# Minibinder design against a Bacteroidales nucleotidyltransferase

The binder covers a surface of this Bacteroidales nucleotidyltransferase made up of an exposed loop, the helix that follows it, and the edge of a nearby strand. The 66-residue minibinder faces it with its third strand and its second and third helices.

Target sequence: MDRYQIIRIIHDYMSRKPVLKAWIFGSFARGEEKAQSDIDILFVPDFEHGSFTLLTHGGMYEDLKQLLGREVDLVVDGSLRPYAQESVERDKILVYERAS

Starting binder: GRRRRDDYYGRVEFYDRRTGEYVEVDVEDDSSLEDLKEIVEEFGDSLYVLSSNSEISRRVRELLRQ

Co-folded model of the target and the binder:
């Protein structure tokens, strides 16, 4: 599965979920990933037009892991620790944004 | 399972839509994971997730699906 296919899978998946925006970040976004690297995904939940519960988050993790065939780190926007925020903001790449 | 302690360590933060309050739960072991499962089972529809890690969320979902 190449990089384009991975990004397209994430985009299409997030379009069917209570998500406003999603990015990849970390080594995958920088093109520095190794064969076993996790795919780091940051996203903004849609709290207004759907329930975003712990079960929703867990289900999205399982779905993405199965669709991508590799481990993911599925991070809610705003939950990053301060020391990580600057580098993530610098390197993140938008892969989905809901049309409004 | 139990041997994946780094998968269960973390803090989950919620916004409770019914009360307007923020709720934090520290998950450090199987006992605190069970406590979180019970909270979600009883109040889950009102608790919007502000912060969680993927393994905590997966484990609670698994425990509640039976």

All structures and binding effects described here are computed predictions, and none has been measured. Each mutant carries one binder edit and is compared with the template, the best design up to that point.

## The binder's third strand

Assuming the binder acquires S52G, the complex is predicted to be much less stable. The serine only grazes target L54 and H57, yet the mutant has no reliable docked structure. Such light contacts explain little; glycine's flexibility may loosen the end of the strand.

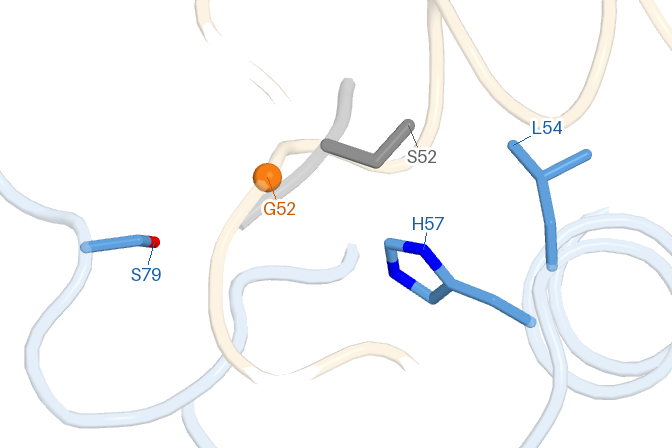
S52G near target L54, H57 and S79, with the old side chain in gray, the new one in orange and target residues in blue. These views use one predicted model apiece and draw its polar contacts as dashes; some don't hold up in repeat predictions, and the text doesn't count them.

With V49N in place, the target is expected to be engaged far worse than by the template. V49 forms a backbone-to-backbone hydrogen bond with target F52 and rests against target F52, T53 and L54. The mutant cannot be placed with confidence, plausibly because asparagine is polar and favors strands less than valine does.

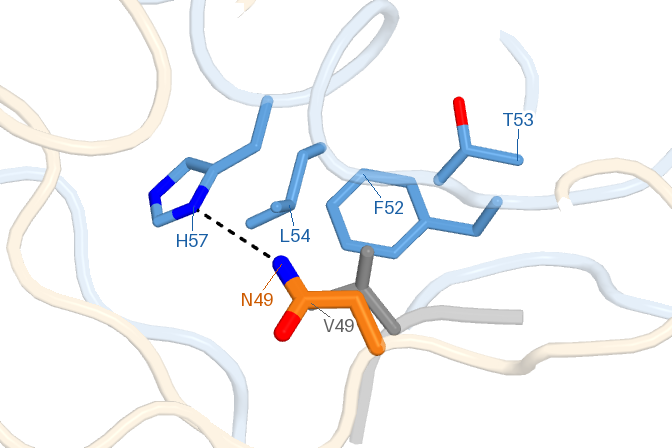
V49N with target F52, T53, L54 and H57.

For L50Y, the predicted binding verdict is strongly unfavorable. L50 lies against target F47, and with tyrosine the docking becomes uncertain. An aromatic partner might seem to suit phenylalanine, but the rigid ring may fit poorly where leucine sits.

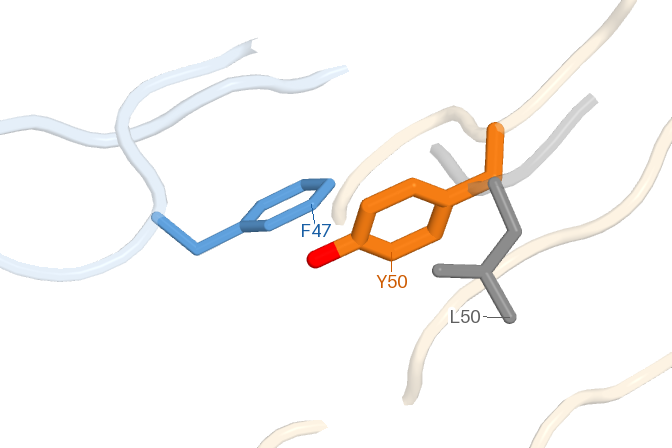
L50Y, overlaid on the template's pose, beside target F47.

## The third helix and the strand beside it

Next is L64F, whose computed effect is very unfavorable for binding. L64, late in the third helix, touches target L55, whereas the mutant yields no dependable complex. Both side chains are hydrophobic, so size or shape is the likelier problem.

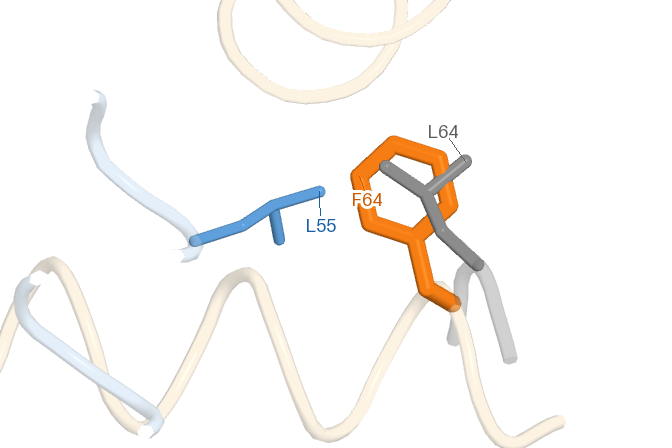
L64F beside target L55.

Taken on its own, L50E appears to disfavor binding heavily in the model. It replaces the leucine next to target F47 with a charge, and no trustworthy pose remains. Together with L50Y, this suggests that the position prefers a moderately sized, nonpolar side chain.

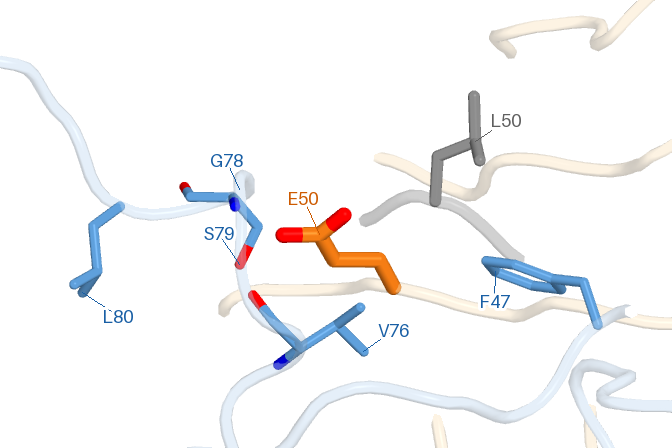
L50E, overlaid on the template's pose, with target F47, V76 and S79.

If the binder takes on R61E, a much less stable complex is expected. R61 stretches across target L55, G58 and G59, where the glycines leave room for a long side chain. The mutant's placement is unresolved. Glutamate probably covers this patch less well, and may be repelled by nearby target E62.

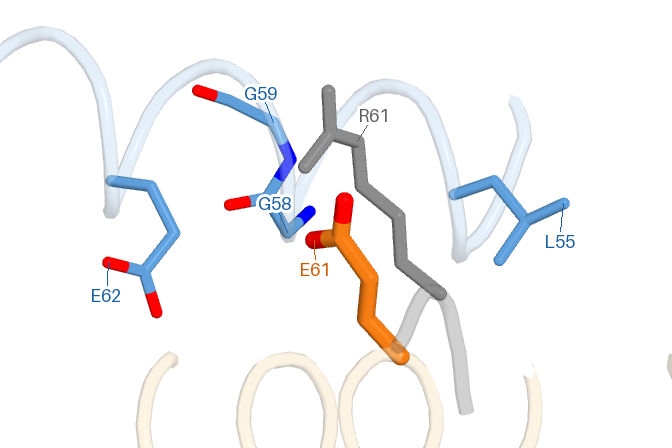
R61E with target L55, G58, G59 and E62.

With S57T, predicted engagement of the target falls far below the template's. S57 nestles against target L54 and H57 and hydrogen-bonds to the histidine. Threonine keeps the hydroxyl, yet gives no convincing complex. Its extra methyl may crowd the site, and its branching is less suited to a helix.

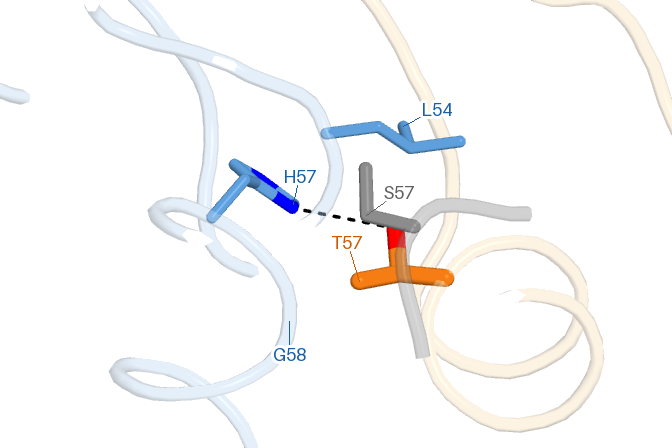
S57T with target L54, H57 and G58.

## Around the target's loop and helix

Looking at Y48R, the modelled verdict on binding is unfavorable. Y48 lies against target F47 and S51 and hydrogen-bonds to the backbone of that phenylalanine. Arginine keeps only the packing with target F47, and binder V40 loses touch with target L55. The long, positive side chain seems to hold the loop less well.

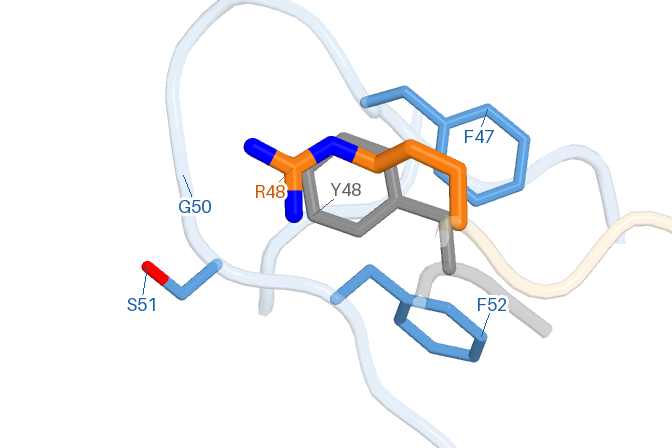
Y48R with target F47, G50, S51 and F52.

The edit V49Y has a strongly unfavorable predicted effect on binding. Valine's backbone pairing with target F52 and its packing along target F52 to L54 give way to an uncertain pose. Since asparagine also fares badly, the site appears to need a side chain that is both compact and hydrophobic.

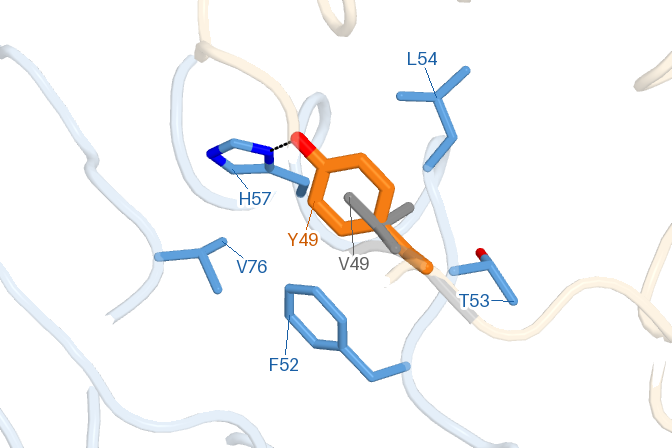
V49Y with target F52, T53, L54, H57 and V76.

By itself, R58Q appears binding-neutral in the prediction, and the template stays. R58 lies against target Y61 and E62; glutamine keeps these contacts and also touches target G58. The positive charge therefore seems dispensable, despite the neighboring glutamate.

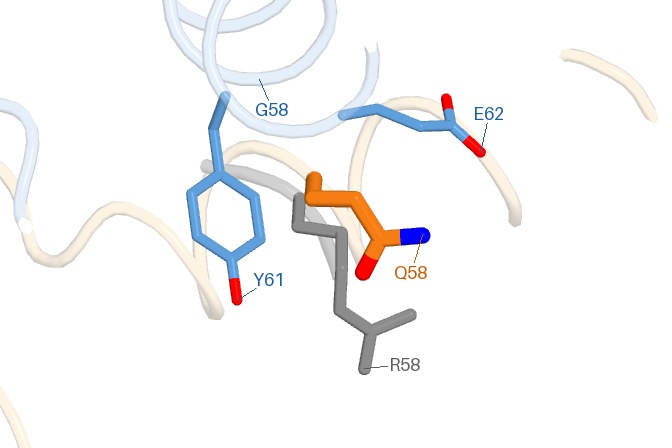
R58Q with target G58, Y61 and E62.

Assuming the binder acquires L47Y, the complex is computed to be less stable. L47, on the third strand, only brushes target F52 and T53, and the mutant's docking is in doubt. The contacts do not explain the loss, which may originate in the binder's own packing.

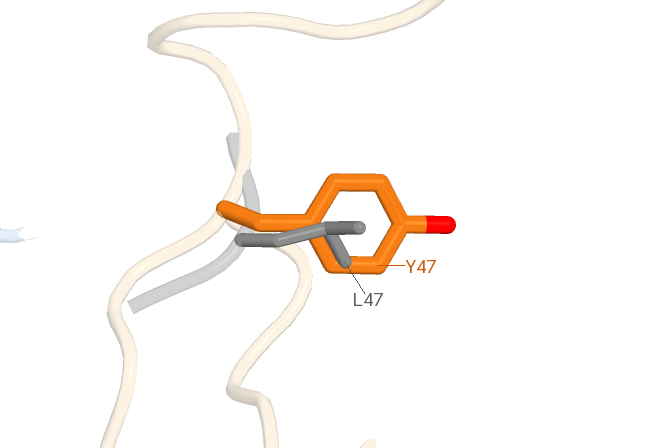
Close-up of L47Y, with no target residue near enough to be drawn.

With S52Q in place, the target is predicted to be engaged far worse than by the template. The serine's faint contact with target L54 and H57 gives way to a complex that cannot be modelled reliably. There may be too little room here for glutamine.

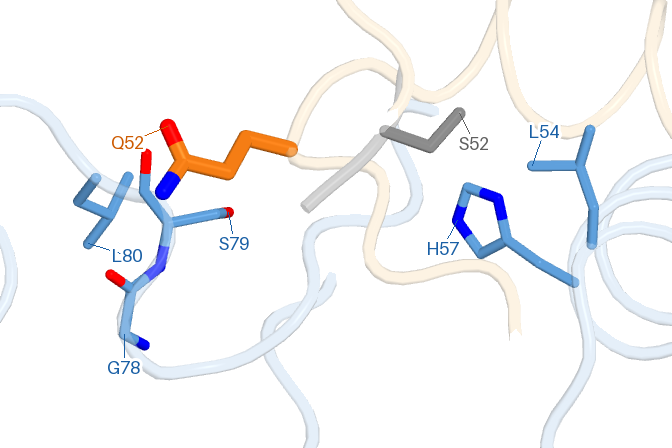
S52Q, overlaid on the template's pose, with target L54, H57 and S79.

As for V40W, the predicted binding verdict is strongly unfavorable. V40, on the second helix, fits against target L54 and L55. Tryptophan leaves no well-defined pose, probably because its large ring cannot fit the space between the binder and these leucines.

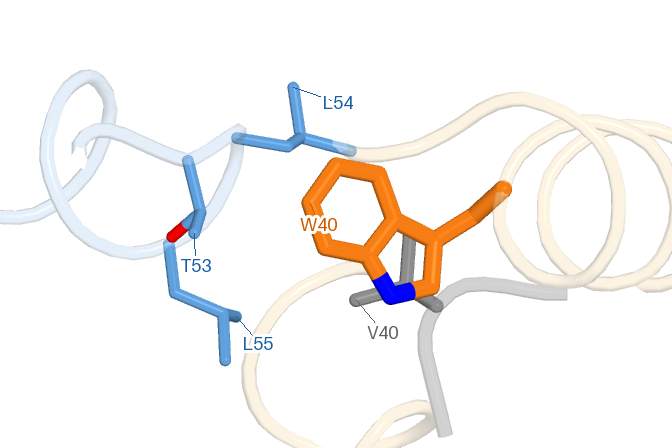
V40W with target T53, L54 and L55.

## The third helix opposite target Y61

Next comes R58Y, with a strongly favorable computed effect on binding. Tyrosine contacts target Y61 and E62, as arginine does, but the surroundings change. Binder S54 now packs against target L74, and binder R61 forms a salt bridge with target E62, although binder E62 also comes near that like charge. A flat ring may seat the helix better than flexible arginine or glutamine. This mutant becomes the template.

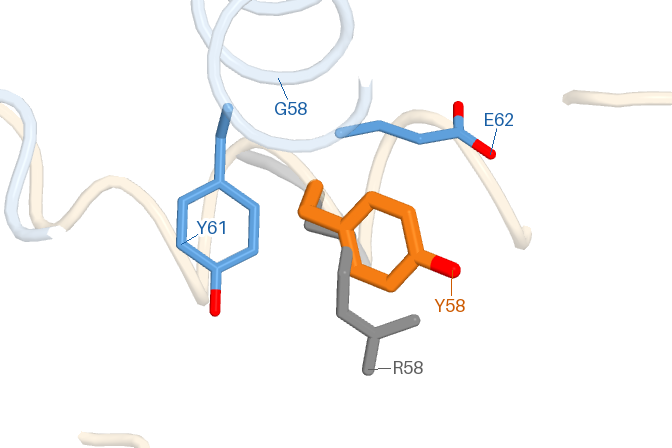
R58Y with target G58, Y61 and E62.

Taken on its own, Y58F appears neutral for predicted binding. Phenylalanine meets target Y61 and E62 just as tyrosine does, which suggests that the ring supplies the benefit and the hydroxyl adds little. The template keeps tyrosine.

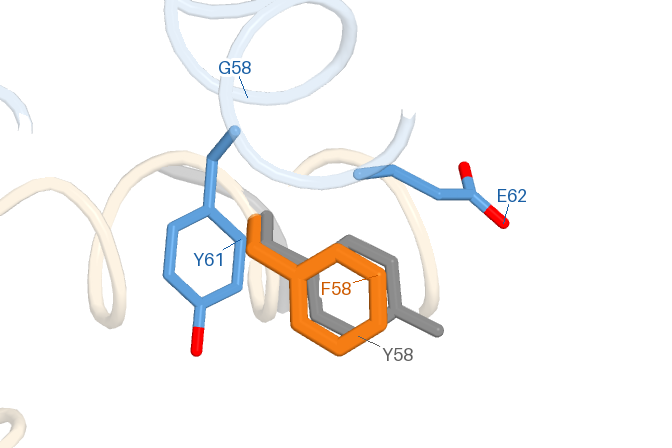
Y58F with target G58, Y61 and E62.

## The third strand and its approach

Once the binder acquires S52A, the complex is expected to be more stable. Serine and alanine both barely reach target L54, H57 and L74, so the contacts do not account for the gain. Alanine may fit a tight space without glycine's flexibility, glutamine's bulk or serine's hydroxyl. The edit is carried forward.

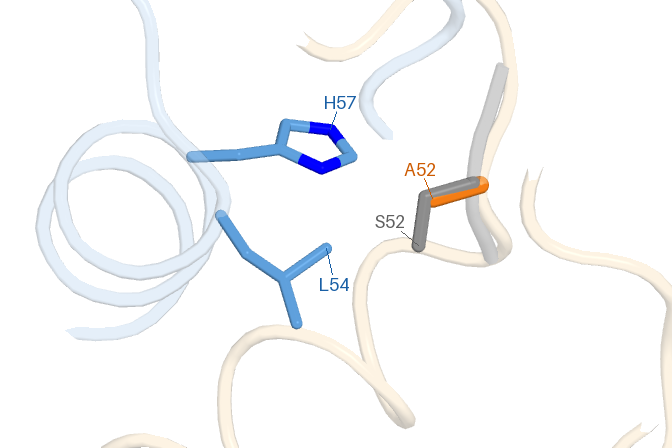
S52A with target L54 and H57.

With Y48D in place, the target is engaged better than by the template, according to the prediction. In this template, Y48 touches target F47 and S51 and hydrogen-bonds to the backbone of target G50. Aspartate keeps the packing and instead hydrogen-bonds to target S51 and the backbone of target F52.

Binder R17 also gains hydrogen bonds to target S51 and the target G50 backbone, and the backbone of binder D45 bonds to target S51, while binder L50 leaves target F47. A short hydrogen-bond acceptor seems to organize this polar network in a way that neither tyrosine nor arginine does. The edit joins the template.

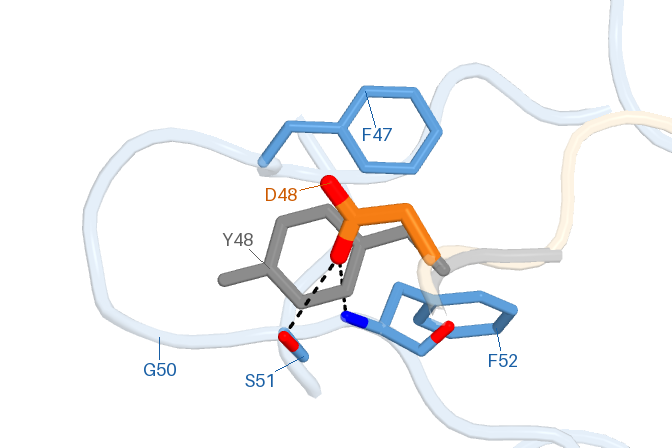
Y48D with target F47, G50, S51 and F52.

Looking at D45Y, the predicted binding verdict is neutral. This residue, at the end of the second helix, bonds to target S51 through its own backbone, which tyrosine can do equally well. Binder S51 gains a contact with target S79 without a clear benefit, and the template keeps aspartate.

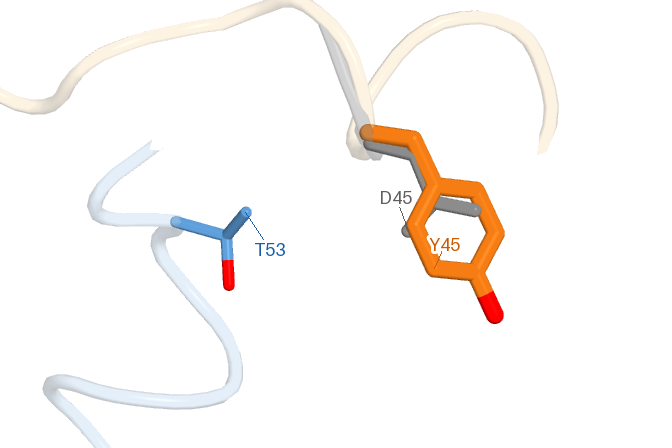
D45Y near target T53.

## The whole interface

The best design carries R58Y, S52A and Y48D. It is predicted to bind far better than the starting design, and its interface is modelled with confidence.

Final binder: GRRRRDDYYGRVEFYDRRTGEYVEVDVEDDSSLEDLKEIVEEFGDSLDVLSANSEISYRVRELLRQ

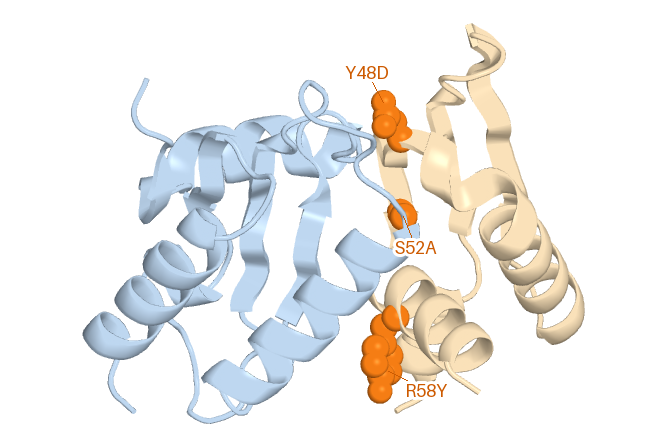
The final complex, with the target in pale blue, the binder in pale orange and the side chains that differ from the start as orange spheres.

The predictions favor close-fitting hydrophobic cover for target L54 and L55, supplied by binder F14, L36, V40, V49, V60 and L64. V49 also pairs its backbone with target F52. Larger aromatics at binder positions 40, 49 and 64 are disfavored, as is asparagine at 49. Leucine is the preferred residue among those tried at binder positions 47 and 50, although neither has a substantial target contact in the final model.

Along the target's helix, the predictions favor serine at binder position 57 to meet target H57, and an aromatic ring at 58 against target Y61 and E62. Arginine at binder position 61 covers the target's glycines and pairs with target E62, as binder R65 also does in the final model. Binder position 52 does best with alanine. Glycine or glutamine at 52, threonine at 57 and glutamate at 61 are all best avoided.

At the target's loop from F47 to F52, the predictions favor hydrogen-bond partners for the backbone and for target S51: a short aspartate at binder position 48 rather than tyrosine or arginine, supported by binder R17 and the backbone at position 45.